# Minibinder candidates against an Actinomyces VapC family toxin

The target was a type II toxin-antitoxin system VapC family toxin from Actinomyces.

Target sequence: MIVLDTNVISEPLRPSPDAAVVQWLDKQHPDTLFITTLTVAELRAGIAALAPGRRRTVLNERIEDTVLPAFADRILPFDSAAAHSWALIQTKARAEGRPLPVMDSLIAAIAHSRGYALATRNVKDFTEVDIKILNPWRV

Starting minibinder: MIDKKKKKKFKKFFKEFEKKFEEIYEEIEKNPDNFTEEEVEKLVELVEEYVRVMMLYPKNLFN

Predicted complex (target, then binder):
Amino acid sequence: MIVLDTNVISEPLRPSPDAAVVQWLDKQHPDTLFITTLTVAELRAGIAALAPGRRRTVLNERIEDTVLPAFADRILPFDSAAAHSWALIQTKARAEGRPLPVMDSLIAAIAHSRGYALATRNVKDFTEVDIKILNPWRV
Amino acid sequence: MIDKKKKKKFKKFFKEFEKKFEEIYEEIEKNPDNFTEEEVEKLVELVEEYVRVMMLYPKNLFN
């Protein structure tokens, strides 16, 4: 079970996606991939930032009508278990002098609370945290 | 011009959320017993508010 951070799930939607990331995603069983409510919000905010036009319309339809429905039962909220994991993660990160950005800490907390791996580009930020980290850009 | 004003407003608001998360962590650091069930619920609600606010502000994710 793997939680995808926003950069991982958004990469195939960019104009020139990294081939390694696309190939990595294609090799995964879909039922093992999860996203968070934070990632849903970021995807929607990203669409809202685009100028009105065909690109915005097509991308919005792809996200809302294809991507998000494909994850319907695998969109994880930030709940009480995630809050406890967040406290542990922040304690570890700050003890190492490497405080996490808020978004990264919240997504990592959700993955940690479920015992799931986290797919992210930011491997270094999680060295001392008890989470399996996968970097699709370097696999 | 309007995008520039929205971007500055988003940065300020995001910094205010970062401060609130920092305040919660500082209470845990002072005494882990401060992280009661009540404080856990407070953090969950803060994240839910953060998610709602994030959808109101454009993010340059798709270049």

All structures and binding outcomes described here were computed; none was measured at the bench.

## 1. p.Ile28Tyr and p.Met55Ser

The starting design served as the first parent. Its Ile28, on the first helix, lay against the target's Ala87. Met55, near the end of the second helix, lay against the target's Ala41.

Binding after p.Ile28Tyr and p.Met55Ser was predicted to be stronger, so both replacements were carried forward in a new parent. Tyr28 still met Ala87 and Ser55 still met Ala41, while the binder's Tyr25 gained a hydrogen bond to the target's Thr91. That extra polar contact may have helped, but the two replacements were not separated.

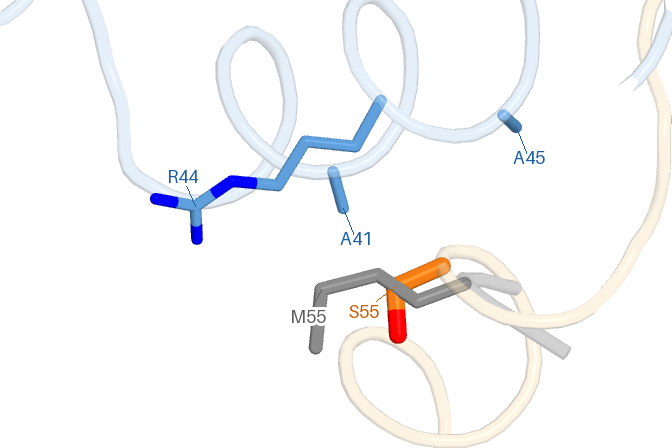
Close-up of p.Met55Ser, with the old side chain gray, the new one orange, and target residues Ala41, Arg44 and Ala45 blue. In every panel, a dashed line is a polar contact in that particular model; some don't hold up in repeat predictions, and the text doesn't count them.

## 2. p.Phe35Pro and p.Phe62Leu

Phe35, in the loop between the helices, touched the target's Ala83, His84 and Ala87. Phe62, in the C-terminal tail, filled a largely greasy pocket formed by Ser10, Leu13, Gly46, Ile47, Leu50, Leu59 and Ile63, and its backbone hydrogen-bonded to Arg55.

Carrying p.Phe35Pro and p.Phe62Leu, the binder was predicted to be greatly impaired in binding relative to the parent, which was kept. The modelled pose shifted. Pro35 met only His84, and Leu62 had no lasting target contact. Losing two large aromatic side chains probably cost hydrophobic contact, though the shares of each could not be told apart.

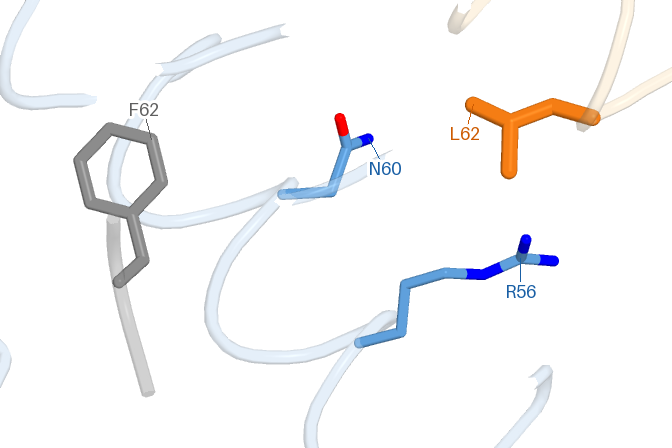
Close-up of p.Phe62Leu, with the old binder laid onto the new pose and target residues Arg56 and Asn60 drawn.

## 3. p.Met1Gln and p.Pro58Gly

Met1, at the start of the chain, had no lasting target contact. Pro58, in the loop after the second helix, rested on the target's Ala49.

Flag on p.Met1Gln with p.Pro58Gly: a predicted no-op for affinity. The parent stayed in place. Gln1 remained free of the target, and Gly58 made only slight contact with Ala45 and Ala49. Proline's small hydrophobic surface there probably contributed little.

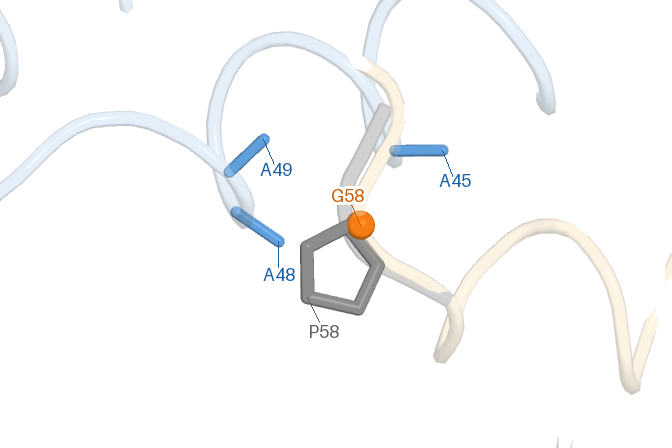
Close-up of p.Pro58Gly, with target residues Ala45, Ala48 and Ala49 drawn.

## 4. p.Phe35Leu and p.Tyr57Asn

Phe35 again faced the target's Ala83, His84 and Ala87. Tyr57, just after the second helix, made only slight contact with Ala45.

Binding after p.Phe35Leu and p.Tyr57Asn was predicted to be far weaker, and neither replacement was kept. Leu35 reached the same three target residues, but Asn57 reached none. Nearby, the binder's Ser55 lost Ala41, and Lys59 lost its backbone hydrogen bond with Ala45. Leucine is hydrophobic but not aromatic, which may have mattered beside His84; the contacts alone did not settle it.

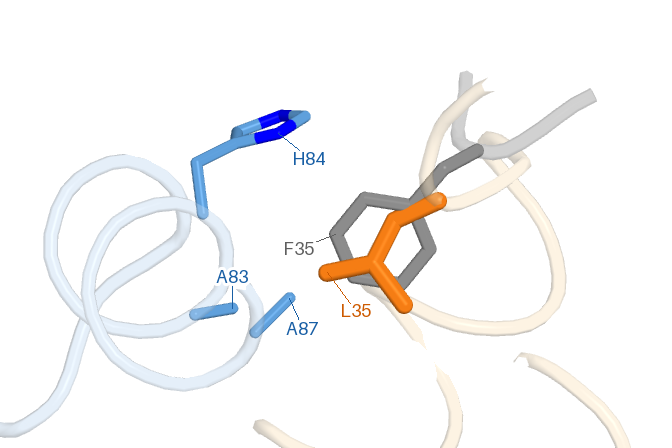
Close-up of p.Phe35Leu, with target residues Ala83, His84 and Ala87 drawn.

## 5. p.Val44Ala and p.Phe62Lys

Val44, on the second helix, lay against the target's Phe78 and Asp79. Phe62 occupied the tail pocket, among Leu13, Ile47, Leu50, Leu59 and Ile63.

Carrying p.Val44Ala and p.Phe62Lys, the binder was predicted to be greatly impaired in binding relative to the parent, which was retained. The pose shifted again. Ala44 made only slight contact with Phe78, while Lys62 sat against Glu64 and formed a salt bridge with Asp65. That new charge pair apparently did not repay the loss of phenylalanine from a greasy pocket, although the smaller Ala44 may have contributed.

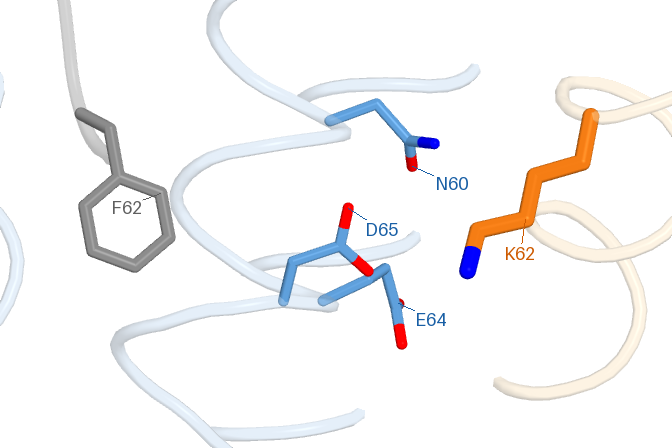
Close-up of p.Phe62Lys, with the old binder laid onto the new pose and target residues Asn60, Glu64 and Asp65 drawn.

## 6. p.Tyr25Ser and p.Val47Leu

Tyr25, on the first helix, lay against the target's Trp86, Gln90, Thr91 and Arg94 and hydrogen-bonded to Thr91. Val47, on the second helix, met Phe78 and Leu106.

Flag on p.Tyr25Ser with p.Val47Leu: a large predicted loss of affinity. The parent was unchanged. Neither new residue was placed reliably by the model, so no replacement contacts could be read. Serine is too small to offer tyrosine's broad aromatic surface, a likely part of the loss.

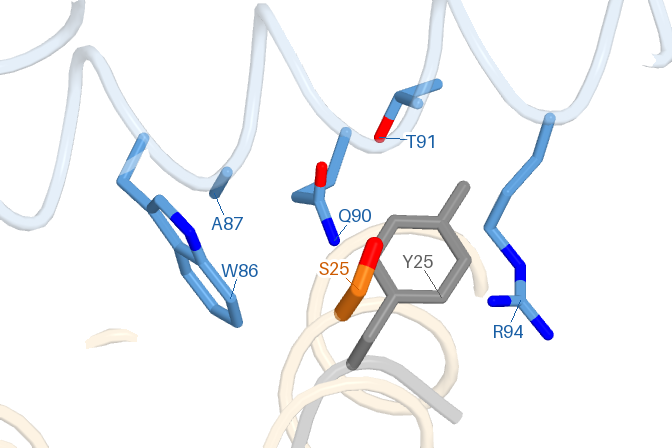
Close-up of p.Tyr25Ser, with target residues Trp86, Ala87, Gln90, Thr91 and Arg94 drawn.

## 7. p.Val47Leu and p.Val51Ile

Val47 touched the target's Phe78 and Leu106. Val51, one turn further along the second helix, touched Leu38.

Binding after p.Val47Leu and p.Val51Ile was predicted to be far weaker, and the parent stayed. Both new side chains kept the old contacts, but the binder's neighboring Tyr50 lost Leu38, Val102 and Leu106. Both replacements added bulk, which may have disturbed the fit around Tyr50. Which one did more was unclear.

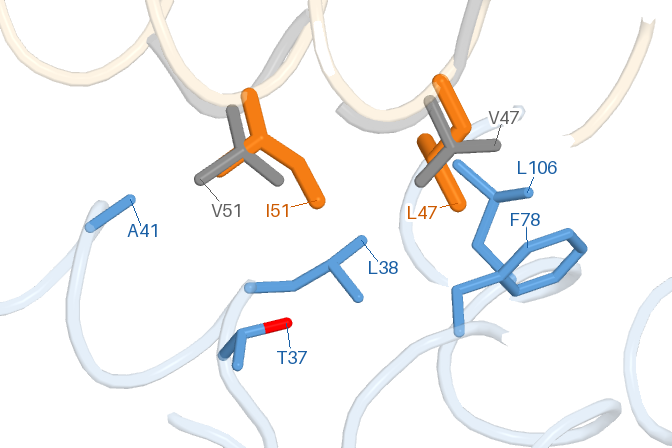
Close-up of p.Val47Leu and p.Val51Ile, with target residues Thr37, Leu38, Ala41, Phe78 and Leu106 drawn.

## 8. p.Glu22Lys and p.Leu61Arg

Glu22, on the first helix, formed a salt bridge with the target's Arg94. Leu61, in the tail, lay against Thr6, Ser10 and Leu43, with its backbone hydrogen-bonded to Arg14.

Carrying p.Glu22Lys and p.Leu61Arg, the binder was predicted to be impaired in binding relative to the parent, so neither was adopted. Lys22 had no lasting contact, as expected of a positive charge near Arg94; the binder's Glu29 paired with that arginine instead. Arg61 kept Thr6 and the backbone bond, and gained a hydrogen bond to Asn7 and a salt bridge with Glu42. These gains did not offset the combined losses.

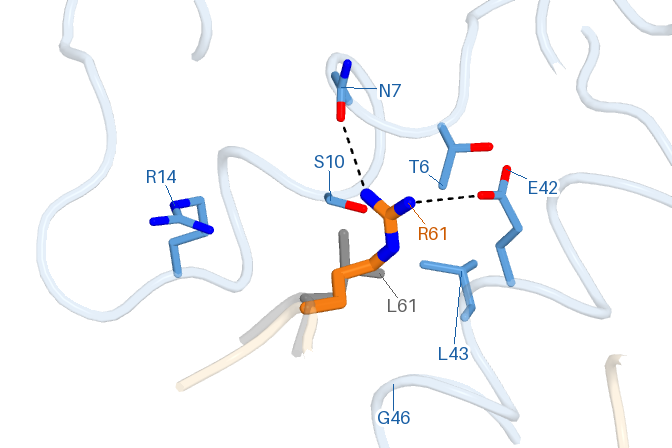
Close-up of p.Leu61Arg, with target residues Thr6, Asn7, Ser10, Arg14, Glu42, Leu43 and Gly46 drawn.

## 9. p.Tyr25Lys and p.Tyr28Ser

Tyr25 covered the target's Trp86, Gln90, Thr91 and Arg94, with a hydrogen bond to Thr91. Tyr28, acquired in the first trial, touched Ala87.

Flag on p.Tyr25Lys with p.Tyr28Ser: a large predicted loss of affinity. The parent was kept. Lys25 held on to Trp86 and Gln90 only, and Ser28 had no lasting contact. Lysine carries the same charge as Arg94 and lacks an aromatic ring, so it was probably a poor substitute, with the loss of Tyr28 adding uncertainty.

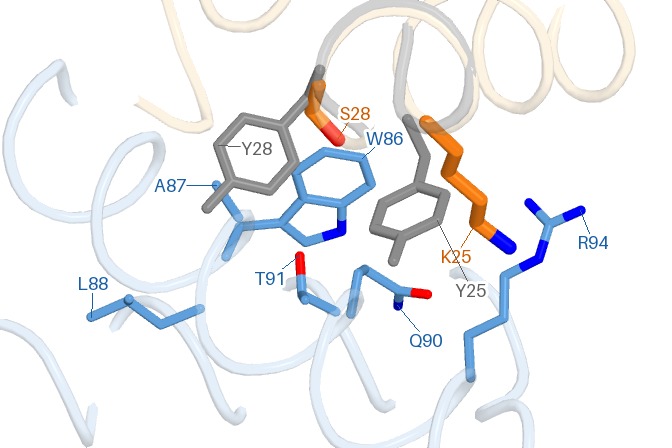
Close-up of p.Tyr25Lys and p.Tyr28Ser, with target residues Trp86, Ala87, Leu88, Gln90, Thr91 and Arg94 drawn.

## 10. p.Phe35Leu and p.Leu43Val

Phe35 touched the target's Ala83, His84 and Ala87. Leu43, on the second helix, met Phe78, Ala83 and Trp86.

Binding after p.Phe35Leu and p.Leu43Val was predicted to be far weaker, and the parent remained. Leu35 lost Ala83, whereas Val43 kept all three of its contacts. Tyr25 also lost Trp86 and its hydrogen bond to Thr91. Less side-chain bulk at both positions may have loosened this hydrophobic area, but the pair left the main cause open.

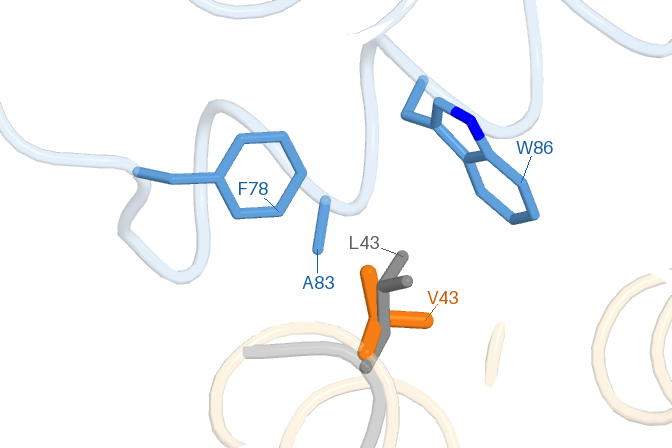
Close-up of p.Leu43Val, with target residues Phe78, Ala83 and Trp86 drawn.

## 11. p.Phe21Val and p.Tyr28Phe

Phe21, on the first helix, lay against the target's Trp86, Val102 and Leu106. Tyr28 touched Ala87.

Carrying p.Phe21Val and p.Tyr28Phe, the binder was predicted to be impaired in binding relative to the parent, which was retained. Val21 lost Leu106, while Phe28 kept Ala87. The binder's Phe17 moved onto Val102 and Leu106, but Tyr50 lost both. Valine's smaller surface was a plausible cause; the removal of Tyr28's hydroxyl could not be excluded.

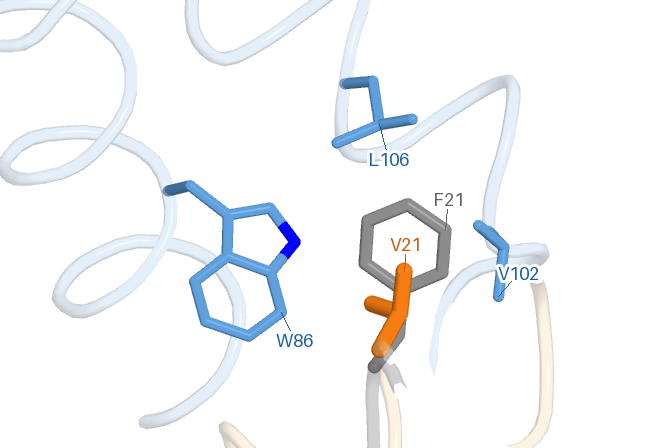
Close-up of p.Phe21Val, with target residues Trp86, Val102 and Leu106 drawn.

## 12. p.Tyr25His and p.Tyr50Arg

Tyr25 covered the target's Trp86, Gln90, Thr91 and Arg94 and hydrogen-bonded to Thr91. Tyr50, on the second helix, met Leu38, Val102, Met103 and Leu106.

Flag on p.Tyr25His with p.Tyr50Arg: a predicted no-op for affinity. The parent stayed as it was. His25 kept all four neighbors and hydrogen-bonded to Thr91 and Arg94. Arg50 kept only Met103. Histidine is both aromatic and polar, which probably let it stand in for tyrosine, perhaps balancing the contacts lost at position 50.

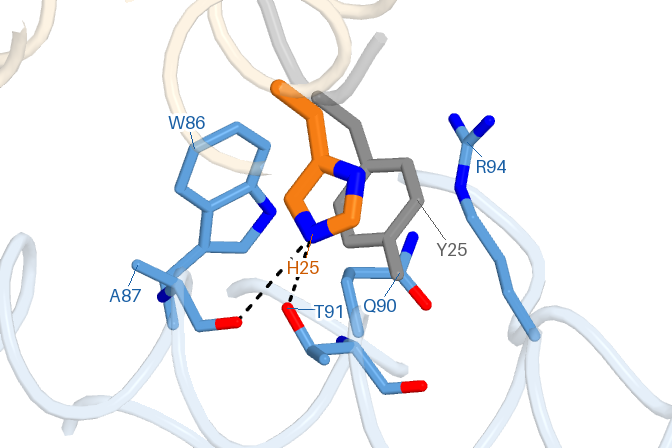
Close-up of p.Tyr25His, with target residues Trp86, Ala87, Gln90, Thr91 and Arg94 drawn.

## 13. p.Ile24Leu and p.Lys59Leu

Ile24, on the first helix, only grazed the target's Trp86. Lys59, in the tail, formed a salt bridge with Glu42, lay against Ala45 and shared a backbone hydrogen bond with it.

Binding after p.Ile24Leu and p.Lys59Leu was predicted to be weaker, and neither replacement was kept. Leu24 had no lasting contact. Leu59 still touched Glu42 and Ala45 and kept the backbone bond, but an uncharged side chain could not form the salt bridge, the likeliest source of the loss.

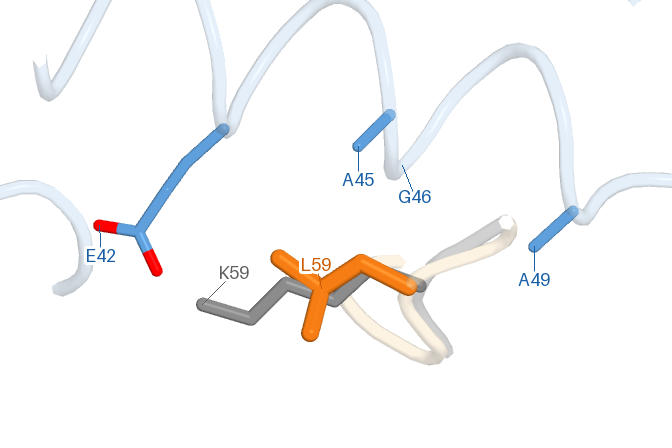
Close-up of p.Lys59Leu, with target residues Glu42, Ala45, Gly46 and Ala49 drawn.

## 14. p.Glu18Arg and p.Phe35Thr

Glu18, on the first helix, made slight contact with the target's Val102. Phe35 touched Ala83, His84 and Ala87.

Carrying p.Glu18Arg and p.Phe35Thr, the binder was predicted to be greatly impaired in binding relative to the parent, which was kept. Arg18 had no lasting contact, and Thr35 met only His84. Threonine is smaller and more polar than phenylalanine, so lost hydrophobic contact was the likely main cost.

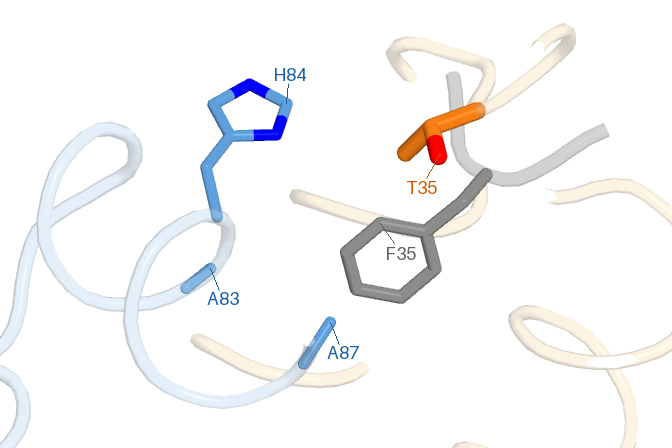
Close-up of p.Phe35Thr, with target residues Ala83, His84 and Ala87 drawn.

## 15. p.Val40Trp and p.Asn63Glu

Val40, at the start of the second helix, touched the target's Ser80 and His84. Asn63, the last residue, hydrogen-bonded to Arg14 through its backbone.

Flag on p.Val40Trp with p.Asn63Glu: a predicted no-op for affinity. The parent was unchanged. Trp40 covered Ala83, His84 and Ala87 and hydrogen-bonded to His84, while Phe35 lost those same three residues. One large aromatic side chain seemingly took over from another. Glu63 kept the backbone bond.

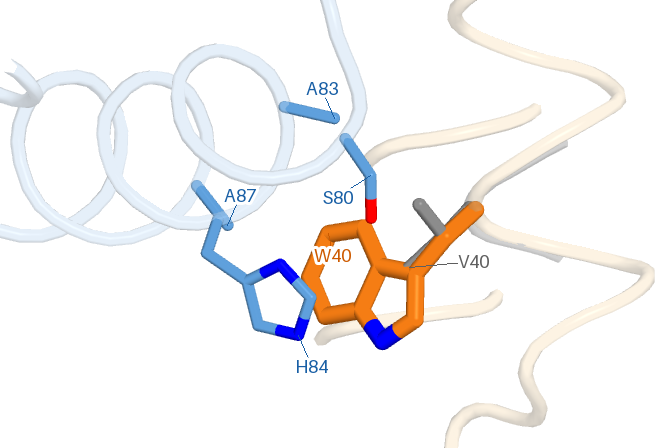
Close-up of p.Val40Trp, with target residues Ser80, Ala83, His84 and Ala87 drawn.

## 16. p.Met1Gln and p.Met54Val

Met1 had no lasting target contact. Met54, on the second helix, lay against the target's Ala41, Glu42 and Met103.

Binding after p.Met1Gln and p.Met54Val was predicted to be stronger, and both replacements entered a new parent. Gln1 stayed free of the target, and Val54 kept all three contacts. Valine is smaller yet still hydrophobic, which may have suited this spot, but the contacts did not explain the gain. p.Met1Gln had also been part of a neutral pair, which pointed toward Val54 without proving it.

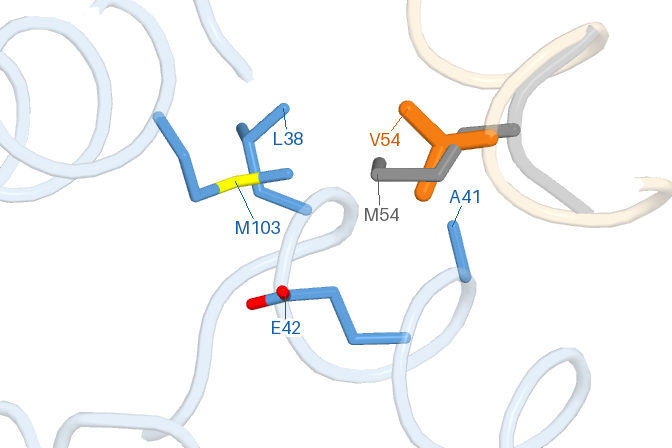
Close-up of p.Met54Val, with target residues Leu38, Ala41, Glu42 and Met103 drawn.

## Final design

The last candidate was the overall best by prediction. It differed from the starting design by p.Met1Gln, p.Ile28Tyr, p.Met54Val and p.Met55Ser.

Final minibinder: QIDKKKKKKFKKFFKEFEKKFEEIYEEYEKNPDNFTEEEVEKLVELVEEYVRVVSLYPKNLFN

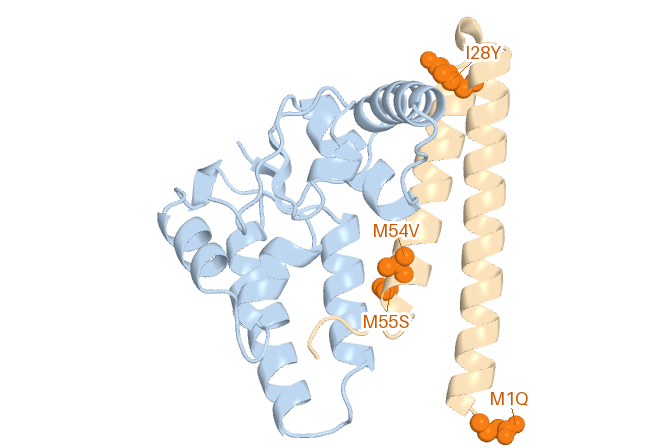
The whole final complex, with the target pale blue, the binder pale orange, and the side chains that differ from the start shown as orange spheres.

## What this target wants from a binder

The predictions favored large aromatic side chains at two binder positions above all. Phe62 filled the target's pocket around Leu13, Ile47, Leu50, Leu59 and Ile63, and both leucine and lysine there accompanied large losses. Phe35 faced Ala83, His84 and Ala87; proline, leucine and threonine all came with large losses, although Trp40 could apparently take over its contacts.

Position 25 favored an aromatic side chain that can also hydrogen-bond, beside Trp86 and Thr91. Tyrosine suited it and histidine appeared tolerable, while serine and lysine did not. Tyrosine at position 28 was part of a gain, and the pairs that replaced it did worse.

On the second helix, the predictions favored compact hydrophobic residues: valine at 47, where leucine twice accompanied large losses, and probably valine at 54. Charge was best matched to the target, with Glu22 facing Arg94 and Lys59 facing Glu42. The changes to avoid were small or charged residues in the aromatic positions, and reversed or missing charges at the salt bridges. Because every candidate carried two replacements, these remained tendencies rather than isolated effects.